Sequence edits and predicted binding of a nanobody against the LysR family regulator TcuABC

The target was the LysR family tcuABC transcriptional regulator from Pseudomonadota, or possibly one domain of it. Structures and outcomes alike were computed: what is given is a predicted change in binding, and nothing was measured. The binder was a 122-residue nanobody (VHH), and both chains are numbered sequentially from their first residue.

Target sequence: MELRQLRYFVKIIEHGSLGRAALELEVGVSALSQQIAKLESELCTRLLNRSSMGGTPTSAGMAFLHHAQLSLR

Starting nanobody: QVQLVESGGGLVQPGGSLRLSCAASGFSSDPDAMGWYRQAPGKQRELVARFIYLGSPKYADSVKGRFTISGDNAKNTVYLQMNSLKPEDTAVYYCNARLYPILIGSEAEHYWGQGTQVTVSS

Here is the predicted structure of the unmutated complex.
Amino acid sequence: MELRQLRYFVKIIEHGSLGRAALELEVGVSALSQQIAKLESELCTRLLNRSSMGGTPTSAGMAFLHHAQLSLR
Amino acid sequence: QVQLVESGGGLVQPGGSLRLSCAASGFSSDPDAMGWYRQAPGKQRELVARFIYLGSPKYADSVKGRFTISGDNAKNTVYLQMNSLKPEDTAVYYCNARLYPILIGSEAEHYWGQGTQVTVSS
Repeated sequence: MELRQLRYFVKIIEHGSLGRAALELEVGVSALSQQIAKLESELCTRLLNRSSMGGTPTSAGMAFLHHAQLSLR
Repeated sequence: QVQLVESGGGLVQPGGSLRLSCAASGFSSDPDAMGWYRQAPGKQRELVARFIYLGSPKYADSVKGRFTISGDNAKNTVYLQMNSLKPEDTAVYYCNARLYPILIGSEAEHYWGQGTQVTVSS
């Protein structure tokens, strides 16, 4: 897991949209999506809901973020 | 301590080339983007080129086709290859790093080097 992937996840949640996060980060939507999928594979869980524009976190996603933020303090 | 160290500036004739380097150290995690800005005397600092980890590089219109930015992700280093240099390119060139915090709603953080002089003169 790279900390850059966590920052990408934060921006997706903030915007509620993969597309809008990609615009701010100046990356392609496909590249951003692939980084999140890689993070989900490493954690063996879904971090984002499938039914959203790809920007709504699962409860596991929010728990992961909170835990990661505490670990980096 | 966060540190950006530029190198490669100097004096060159019109039509010449220079290669700038910027090495970043002291970050707790890799920046999201690194790039180059420049400032000529009496002018505002302007973006020259930005290297984005997973994205396409961005360039000012005035340098497109002449300058190429590239990065070495393993070393947190960015390079600016400057070809076909013109007197108008004379400026102090500053390295910049952009890093987004892991806090929802946070603004990007920007870090700057001390600058390296590029002079294009006959």

The modelled site lay mostly on target helices, with a short loop at Glu26 and Val27. It mixed greasy residues (Leu3, Leu6, Leu65, Leu72) with positive ones (Arg4, Arg7, Lys11) and negative ones (Glu14, Glu24, Glu26). In the starting design, binder CDR1 placed Asp30 and Asp32 in salt bridges with target Arg4 and Arg7. CDR2 set Leu54 against Tyr8, Val27 and Gln35, and Arg50 paired with Glu26. In CDR3, Tyr100 lay against Lys11, Glu24 and Leu25, Ile102 against Leu6, Arg7, Gln69 and Leu72, and Ile104 against Glu14 and Leu65. Each step below was compared with the best design so far.

1. K58H/I104D was predicted to bind far more weakly, and the starting design was retained. Lys58 of the binder had rested on target Glu26, and Ile104 on Glu14 and Leu65; the edited pair gave no reliable model of either contact. Asp104 would have put a negative charge near Glu14 and lost the greasy contact with Leu65, a likely but unproven cause, since the edits came together.

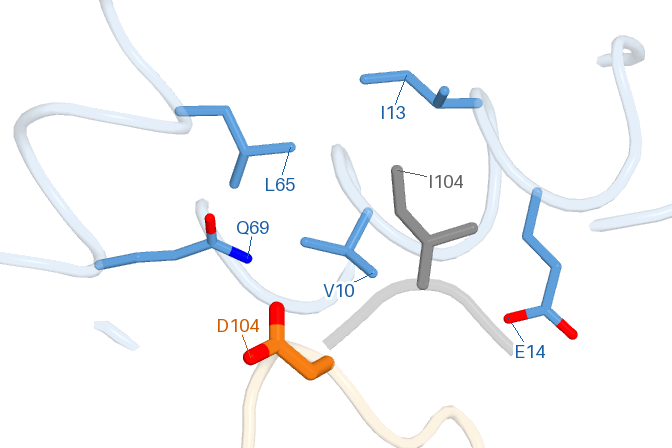
I104D laid onto the earlier design's pose, with the old side chain gray, the new one orange and target residues Val10, Ile13, Glu14, Leu65 and Gln69 blue. Each close-up shows one of several predicted models, with close polar atoms joined by dashes; the text follows the consensus of the predictions, so the two can differ.

2. P101L/G105Q ranked worse in the predictions and was not adopted. Pro101 had only grazed target Val10, and Leu101 grazed Arg7 as well. Gln105 kept the hydrogen bond that the Gly105 backbone had made to Glu14. These contacts do not explain the loss.

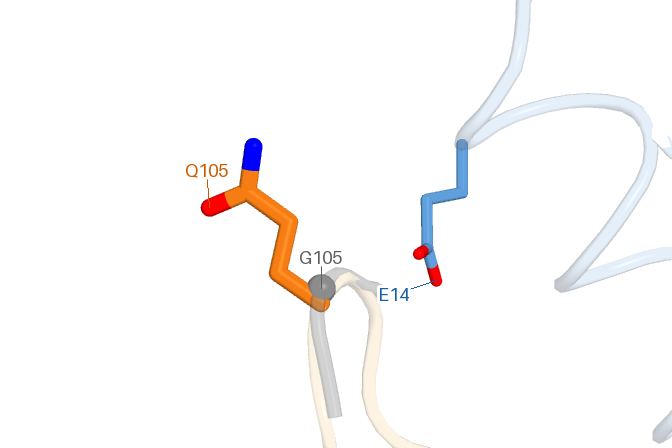
G105Q, shown with target residue Glu14.

3. S28N/L99Q/P101G was a better predicted binder, and all three edits were carried forward. Gln99 still lay against target Arg7, as Leu99 had, while residues 28 and 101 had little contact before or after. Nearby, Tyr100 gained contact with Arg7 and exchanged its hydrogen bond to Glu24 for one to that residue's backbone. A polar side chain may suit the charged Arg7 better than leucine did, but the three edits were never separated.

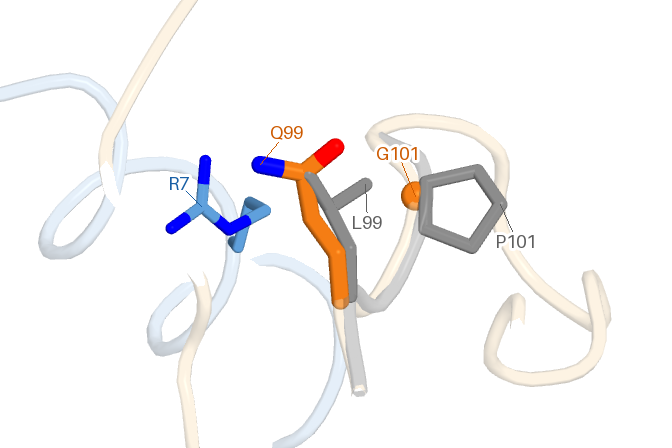
L99Q and P101G, shown with target residue Arg7.

4. G105P was predicted to bind far more weakly, so Gly105 stayed. The glycine's backbone had been hydrogen-bonded to target Glu14, and with proline no dependable contact was modelled there. Proline stiffens the chain and lacks a backbone N–H, which probably disturbed this part of CDR3.

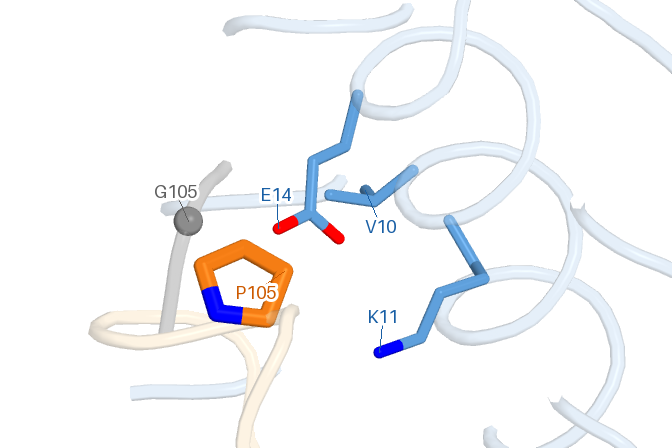
G105P, shown with target residues Val10, Lys11 and Glu14.

5. I52L ranked far worse, and the best design so far was unchanged. Both the old isoleucine and the new leucine, in CDR2, rested on target Glu26. The two side chains are equally greasy and differ only in shape, so the listed contacts give no reason for so large a drop.

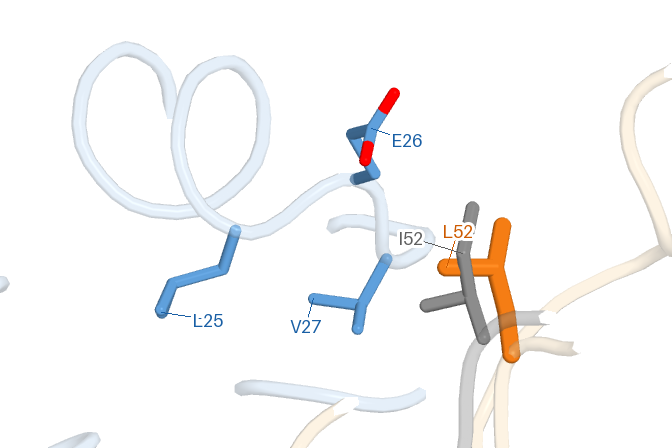
I52L, shown with target residues Leu25, Glu26 and Val27.

6. D30E/I102Y was predicted to bind more tightly, and both edits were kept. Ile102 had touched target Leu6, Gln69 and Leu72. Tyr102 covered Leu3, Leu6, Arg7 and Leu72, added a hydrogen bond to Arg7, and preserved the backbone hydrogen bond to Gln69. Glu30 kept its backbone hydrogen bond to Arg7 but lost Asp30's salt bridge with Arg4, and Tyr100 lost a backbone hydrogen bond to Arg7. The larger, partly polar ring at 102 is the likelier source of the gain, though the pair was not split.

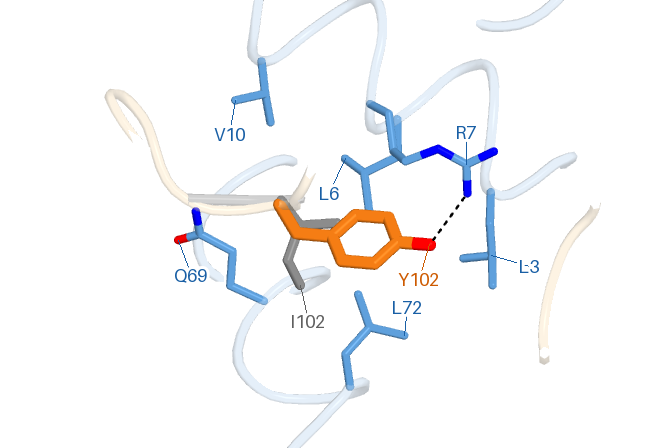
I102Y, shown with target residues Leu3, Leu6, Arg7, Val10, Gln69 and Leu72.

7. G105Y/S106D came out as a far poorer predicted binder and was dropped. The backbones of Gly105 and Ser106 had been hydrogen-bonded to target Glu14 and Lys11, and neither contact could be modelled reliably after the change. A bulky ring in place of glycine may not have fitted, but the share of each edit is unknown.

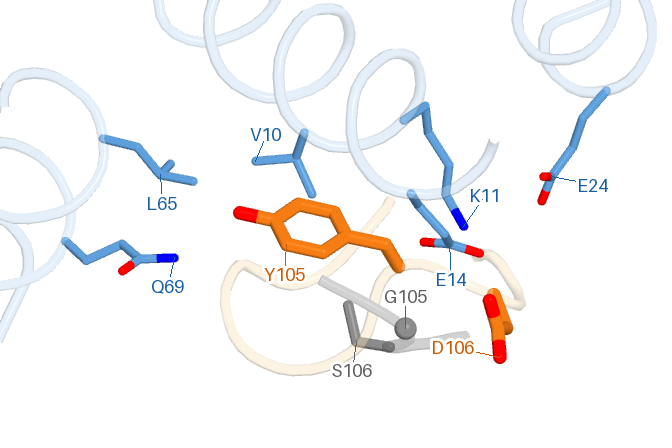
G105Y and S106D laid onto the earlier design's pose, with target residues Val10, Lys11, Glu14, Glu24, Leu65 and Gln69.

8. D32P/Y102T/I104L ranked far worse, leaving the best design so far in place. Asp32 had formed a salt bridge with target Arg7, Tyr102 had spanned Leu3, Leu6, Arg7 and Leu72, and Ile104 had met Ile13, Glu14 and Leu65. No trustworthy placement was found for the three replacements. Proline removes the charge and threonine is much smaller than tyrosine, so either could have contributed.

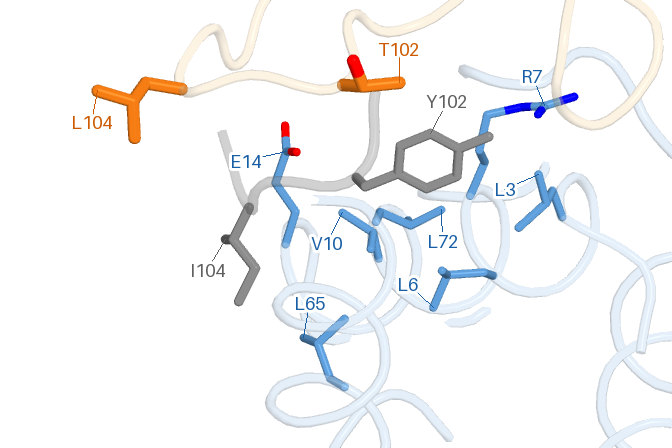
Y102T and I104L laid onto the earlier design's pose, with target residues Leu3, Leu6, Arg7, Val10, Glu14, Leu65 and Leu72.

9. Y102W/I104S was predicted to bind far more weakly and was not carried forward. The tyrosine's contacts with the target's greasy residues and Arg7, and the isoleucine's with Ile13, Glu14 and Leu65, were not recovered in any dependable model. Serine is small and polar, a poor match for Ile13 and Leu65, but the tryptophan may have done harm too.

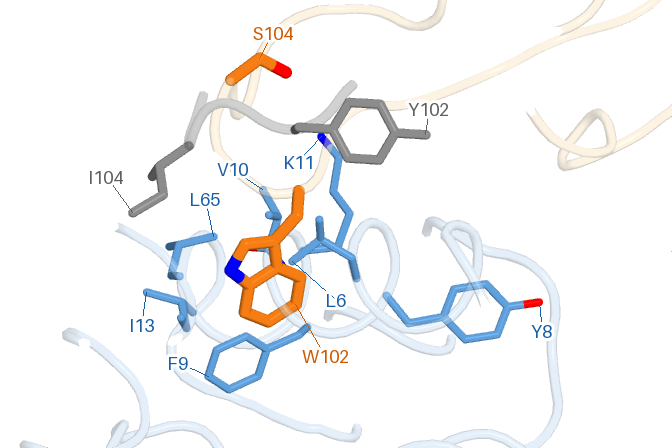
Y102W and I104S laid onto the earlier design's pose, with target residues Leu6, Tyr8, Phe9, Val10, Lys11, Ile13 and Leu65.

10. P31D/L103W ranked far worse, and both original residues remained. The Pro31 backbone had been hydrogen-bonded to target Arg4, and Leu103 had only brushed Val10 and Gln69. Neither new residue was placed with confidence. Tryptophan's bulk may have been hard to accommodate, whereas a negative charge near Arg4 offers no obvious reason for failure.

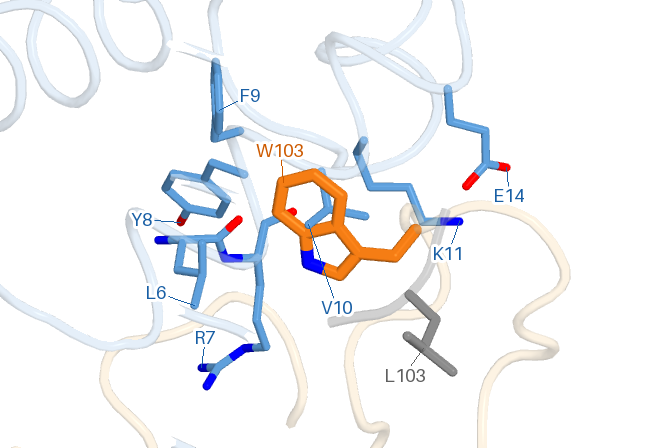
L103W laid onto the earlier design's pose, with target residues Leu6, Arg7, Tyr8, Phe9, Val10, Lys11 and Glu14.

11. Y53H left predicted binding about the same, and Tyr53 was retained. Histidine stayed against target Arg4 and gained a hydrogen bond to it, while binder Arg98 lost its hydrogen bond to the Leu25 backbone. The gain and the loss may have offset each other.

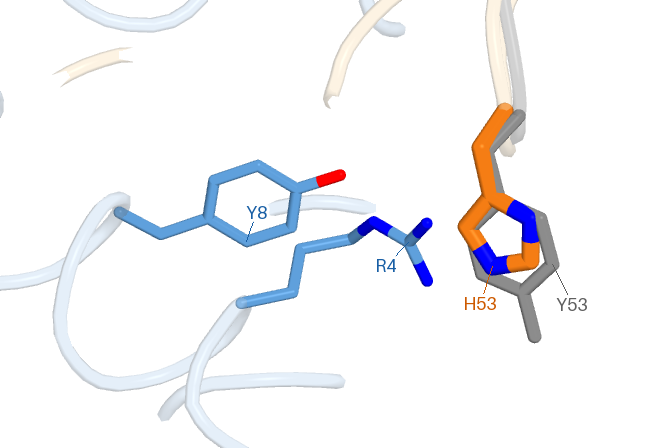
Y53H, shown with target residues Arg4 and Tyr8.

12. Y102H, tested alone, was a far poorer predicted binder, so Tyr102 stayed. His102 still met target Leu6 and Leu72 and formed a hydrogen bond to the Leu72 backbone. It gave up Leu3, both contacts with Arg7, and the backbone hydrogen bond to Gln69. Asp32 gained a salt bridge with Arg4, without rescuing the prediction. Histidine's smaller, more polar ring probably covered this greasy patch less well.

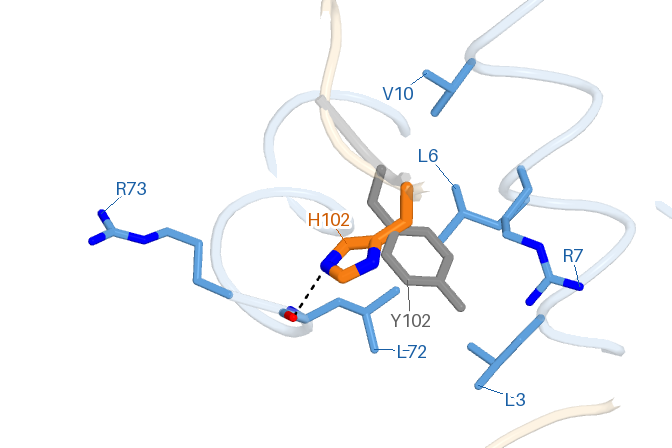
Y102H, shown with target residues Leu3, Leu6, Arg7, Val10, Leu72 and Arg73.

13. R98K was predicted to bind more tightly and became part of the best design so far. Arg98 had formed a salt bridge with target Glu26 and a hydrogen bond to the Leu25 backbone; Lys98 merely grazed Glu26. Elsewhere, Asp32 added a salt bridge with Arg4 to the one with Arg7. That extra charge pairing may have helped, but the contacts do not fully account for a gain after such losses.

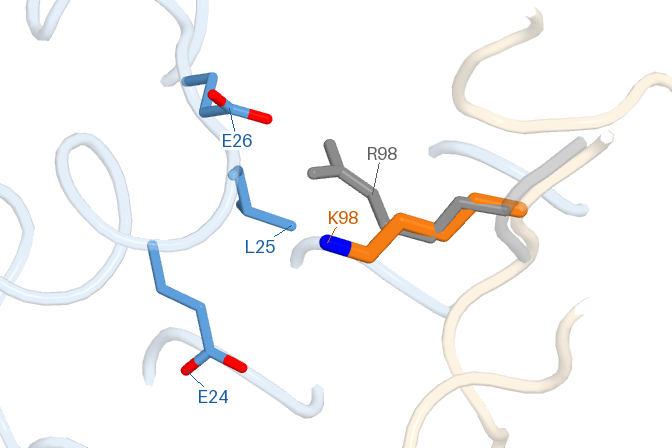
R98K, shown with target residues Glu24, Leu25 and Glu26.

14. S29D/D32E/L54M ranked far worse and was set aside. Asp29 kept its contact with target Leu3 and gained a salt bridge with Arg7. Glu32 held Arg7 but lost the salt bridge with Arg4. Met54 lost contact with Arg4, kept Tyr8 and Gln35, and reached Ala31. Losing the pairing between residue 32 and Arg4 may have hurt, yet so many contacts survived that the size of the drop is unexplained.

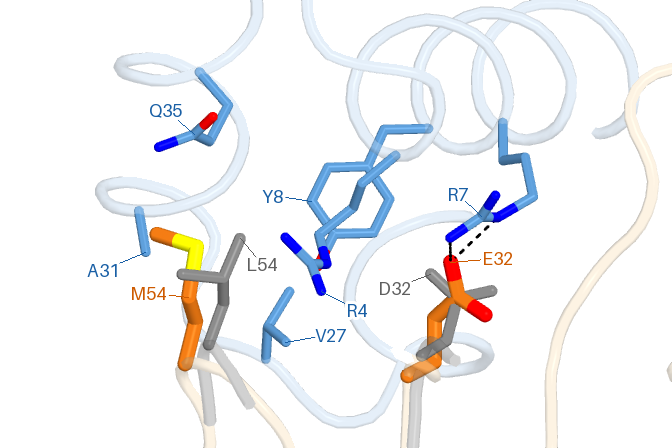
L54M and D32E, shown with target residues Arg4, Arg7, Tyr8, Val27, Ala31 and Gln35.

15. D32P/G55K was predicted to bind far more weakly, and neither edit was kept. Asp32 had paired with target Arg4 and Arg7, while Gly55 had only skimmed Glu26 and Val27. No reliable contacts were modelled for the replacements. Proline cannot supply the negative charge those two arginines had met, a plausible cause, although G55K was not tested separately.

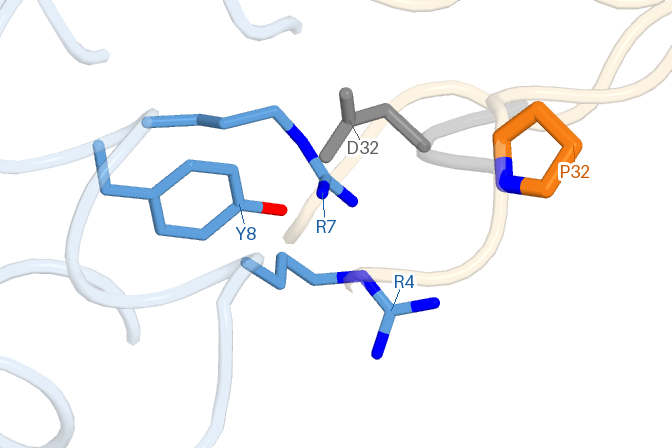
D32P laid onto the earlier design's pose, with target residues Arg4, Arg7 and Tyr8.

16. P31R/L54S/Y102F was a far poorer predicted binder, and the best design so far stood. The Pro31 backbone had bonded to target Arg4, Leu54 had rested on Arg4, Tyr8 and Gln35, and Tyr102 had combined greasy contacts with a hydrogen bond to Arg7. None of the new side chains was placed dependably. Arg31 would have brought positive charge near Arg4, one possible cause among three edits.

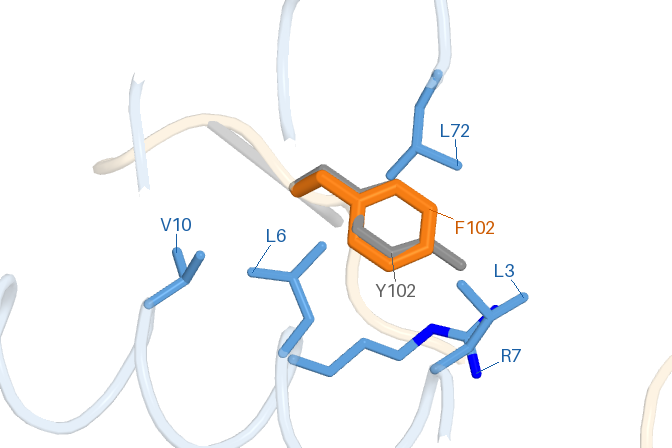
Y102F, shown with target residues Leu3, Leu6, Arg7, Val10 and Leu72.

17. P31D/Y102W ranked far worse and was not adopted. Asp31 made no lasting contact with the target. Trp102 kept Leu6, Leu72 and the backbone hydrogen bond to Gln69, but lost Leu3 and both contacts with Arg7. Around them, Ser29 left Leu3, Tyr53 moved from Arg4 to Ala31, and Leu54 left Tyr8. Tryptophan's larger ring, without tyrosine's hydroxyl, may have suited the site less well, though P31D could have contributed.

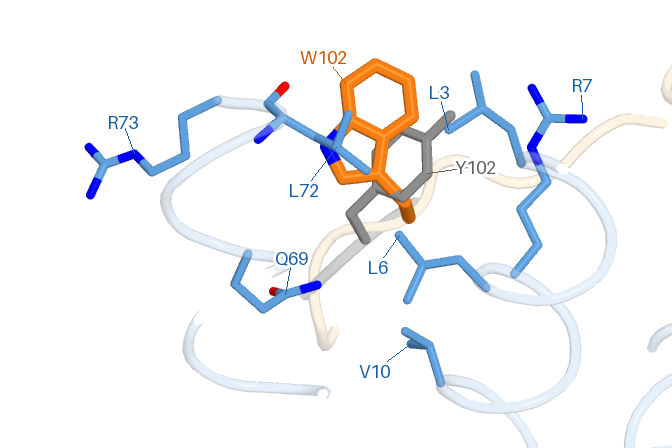
Y102W, shown with target residues Leu3, Leu6, Arg7, Val10, Gln69, Leu72 and Arg73.

The best design overall was the one reached at step 13, carrying S28N/D30E/R98K/L99Q/P101G/I102Y. It ranked far better than the starting design in the predictions, and its modelled interface was confident. In that model Glu30 again formed a salt bridge with target Arg4.

Best design: QVQLVESGGGLVQPGGSLRLSCAASGFNSEPDAMGWYRQAPGKQRELVARFIYLGSPKYADSVKGRFTISGDNAKNTVYLQMNSLKPEDTAVYYCNAKQYGYLIGSEAEHYWGQGTQVTVSS

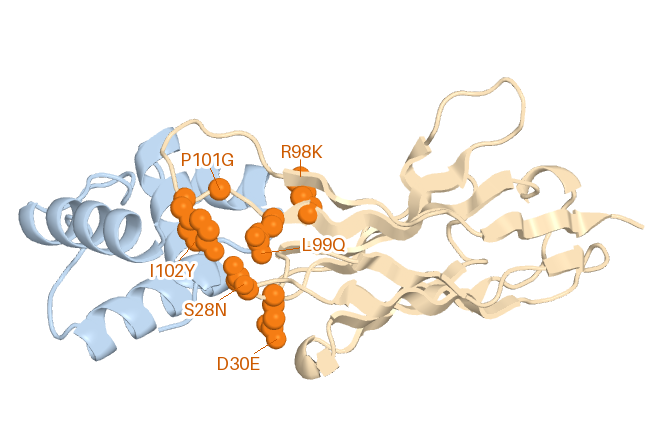
The whole final complex, with the target pale blue, the binder pale orange, and the side chains that differ from the start as orange spheres.

What this target wants from a binder, as far as the predictions favor it, is a greasy, aromatic centre flanked by negative charge. Position 102 carries the centre: tyrosine covers Leu3, Leu6 and Leu72 while bonding to Arg7. Histidine alone was far worse there, and threonine, tryptophan and phenylalanine failed only in combinations. Position 32 favors aspartate, facing Arg4 and Arg7; proline failed twice and glutamate once, always with other edits. Glutamate at 30 is acceptable and can also meet Arg4.

Ile104 suits the greasy contacts with Ile13 and Leu65, and aspartate, serine and leucine there all belonged to losing combinations. Position 52 favors isoleucine over leucine, for reasons the contacts do not show. Gly105 is best left alone: proline was clearly harmful, and glutamine and tyrosine appeared only in losing groups. Pro31 and Leu54 are also safer unchanged, though neither was tested singly. Position 53 tolerates tyrosine or histidine, and lysine is favored over arginine at 98. Gln99 beside Arg7 came with a gain, but its own share is unknown.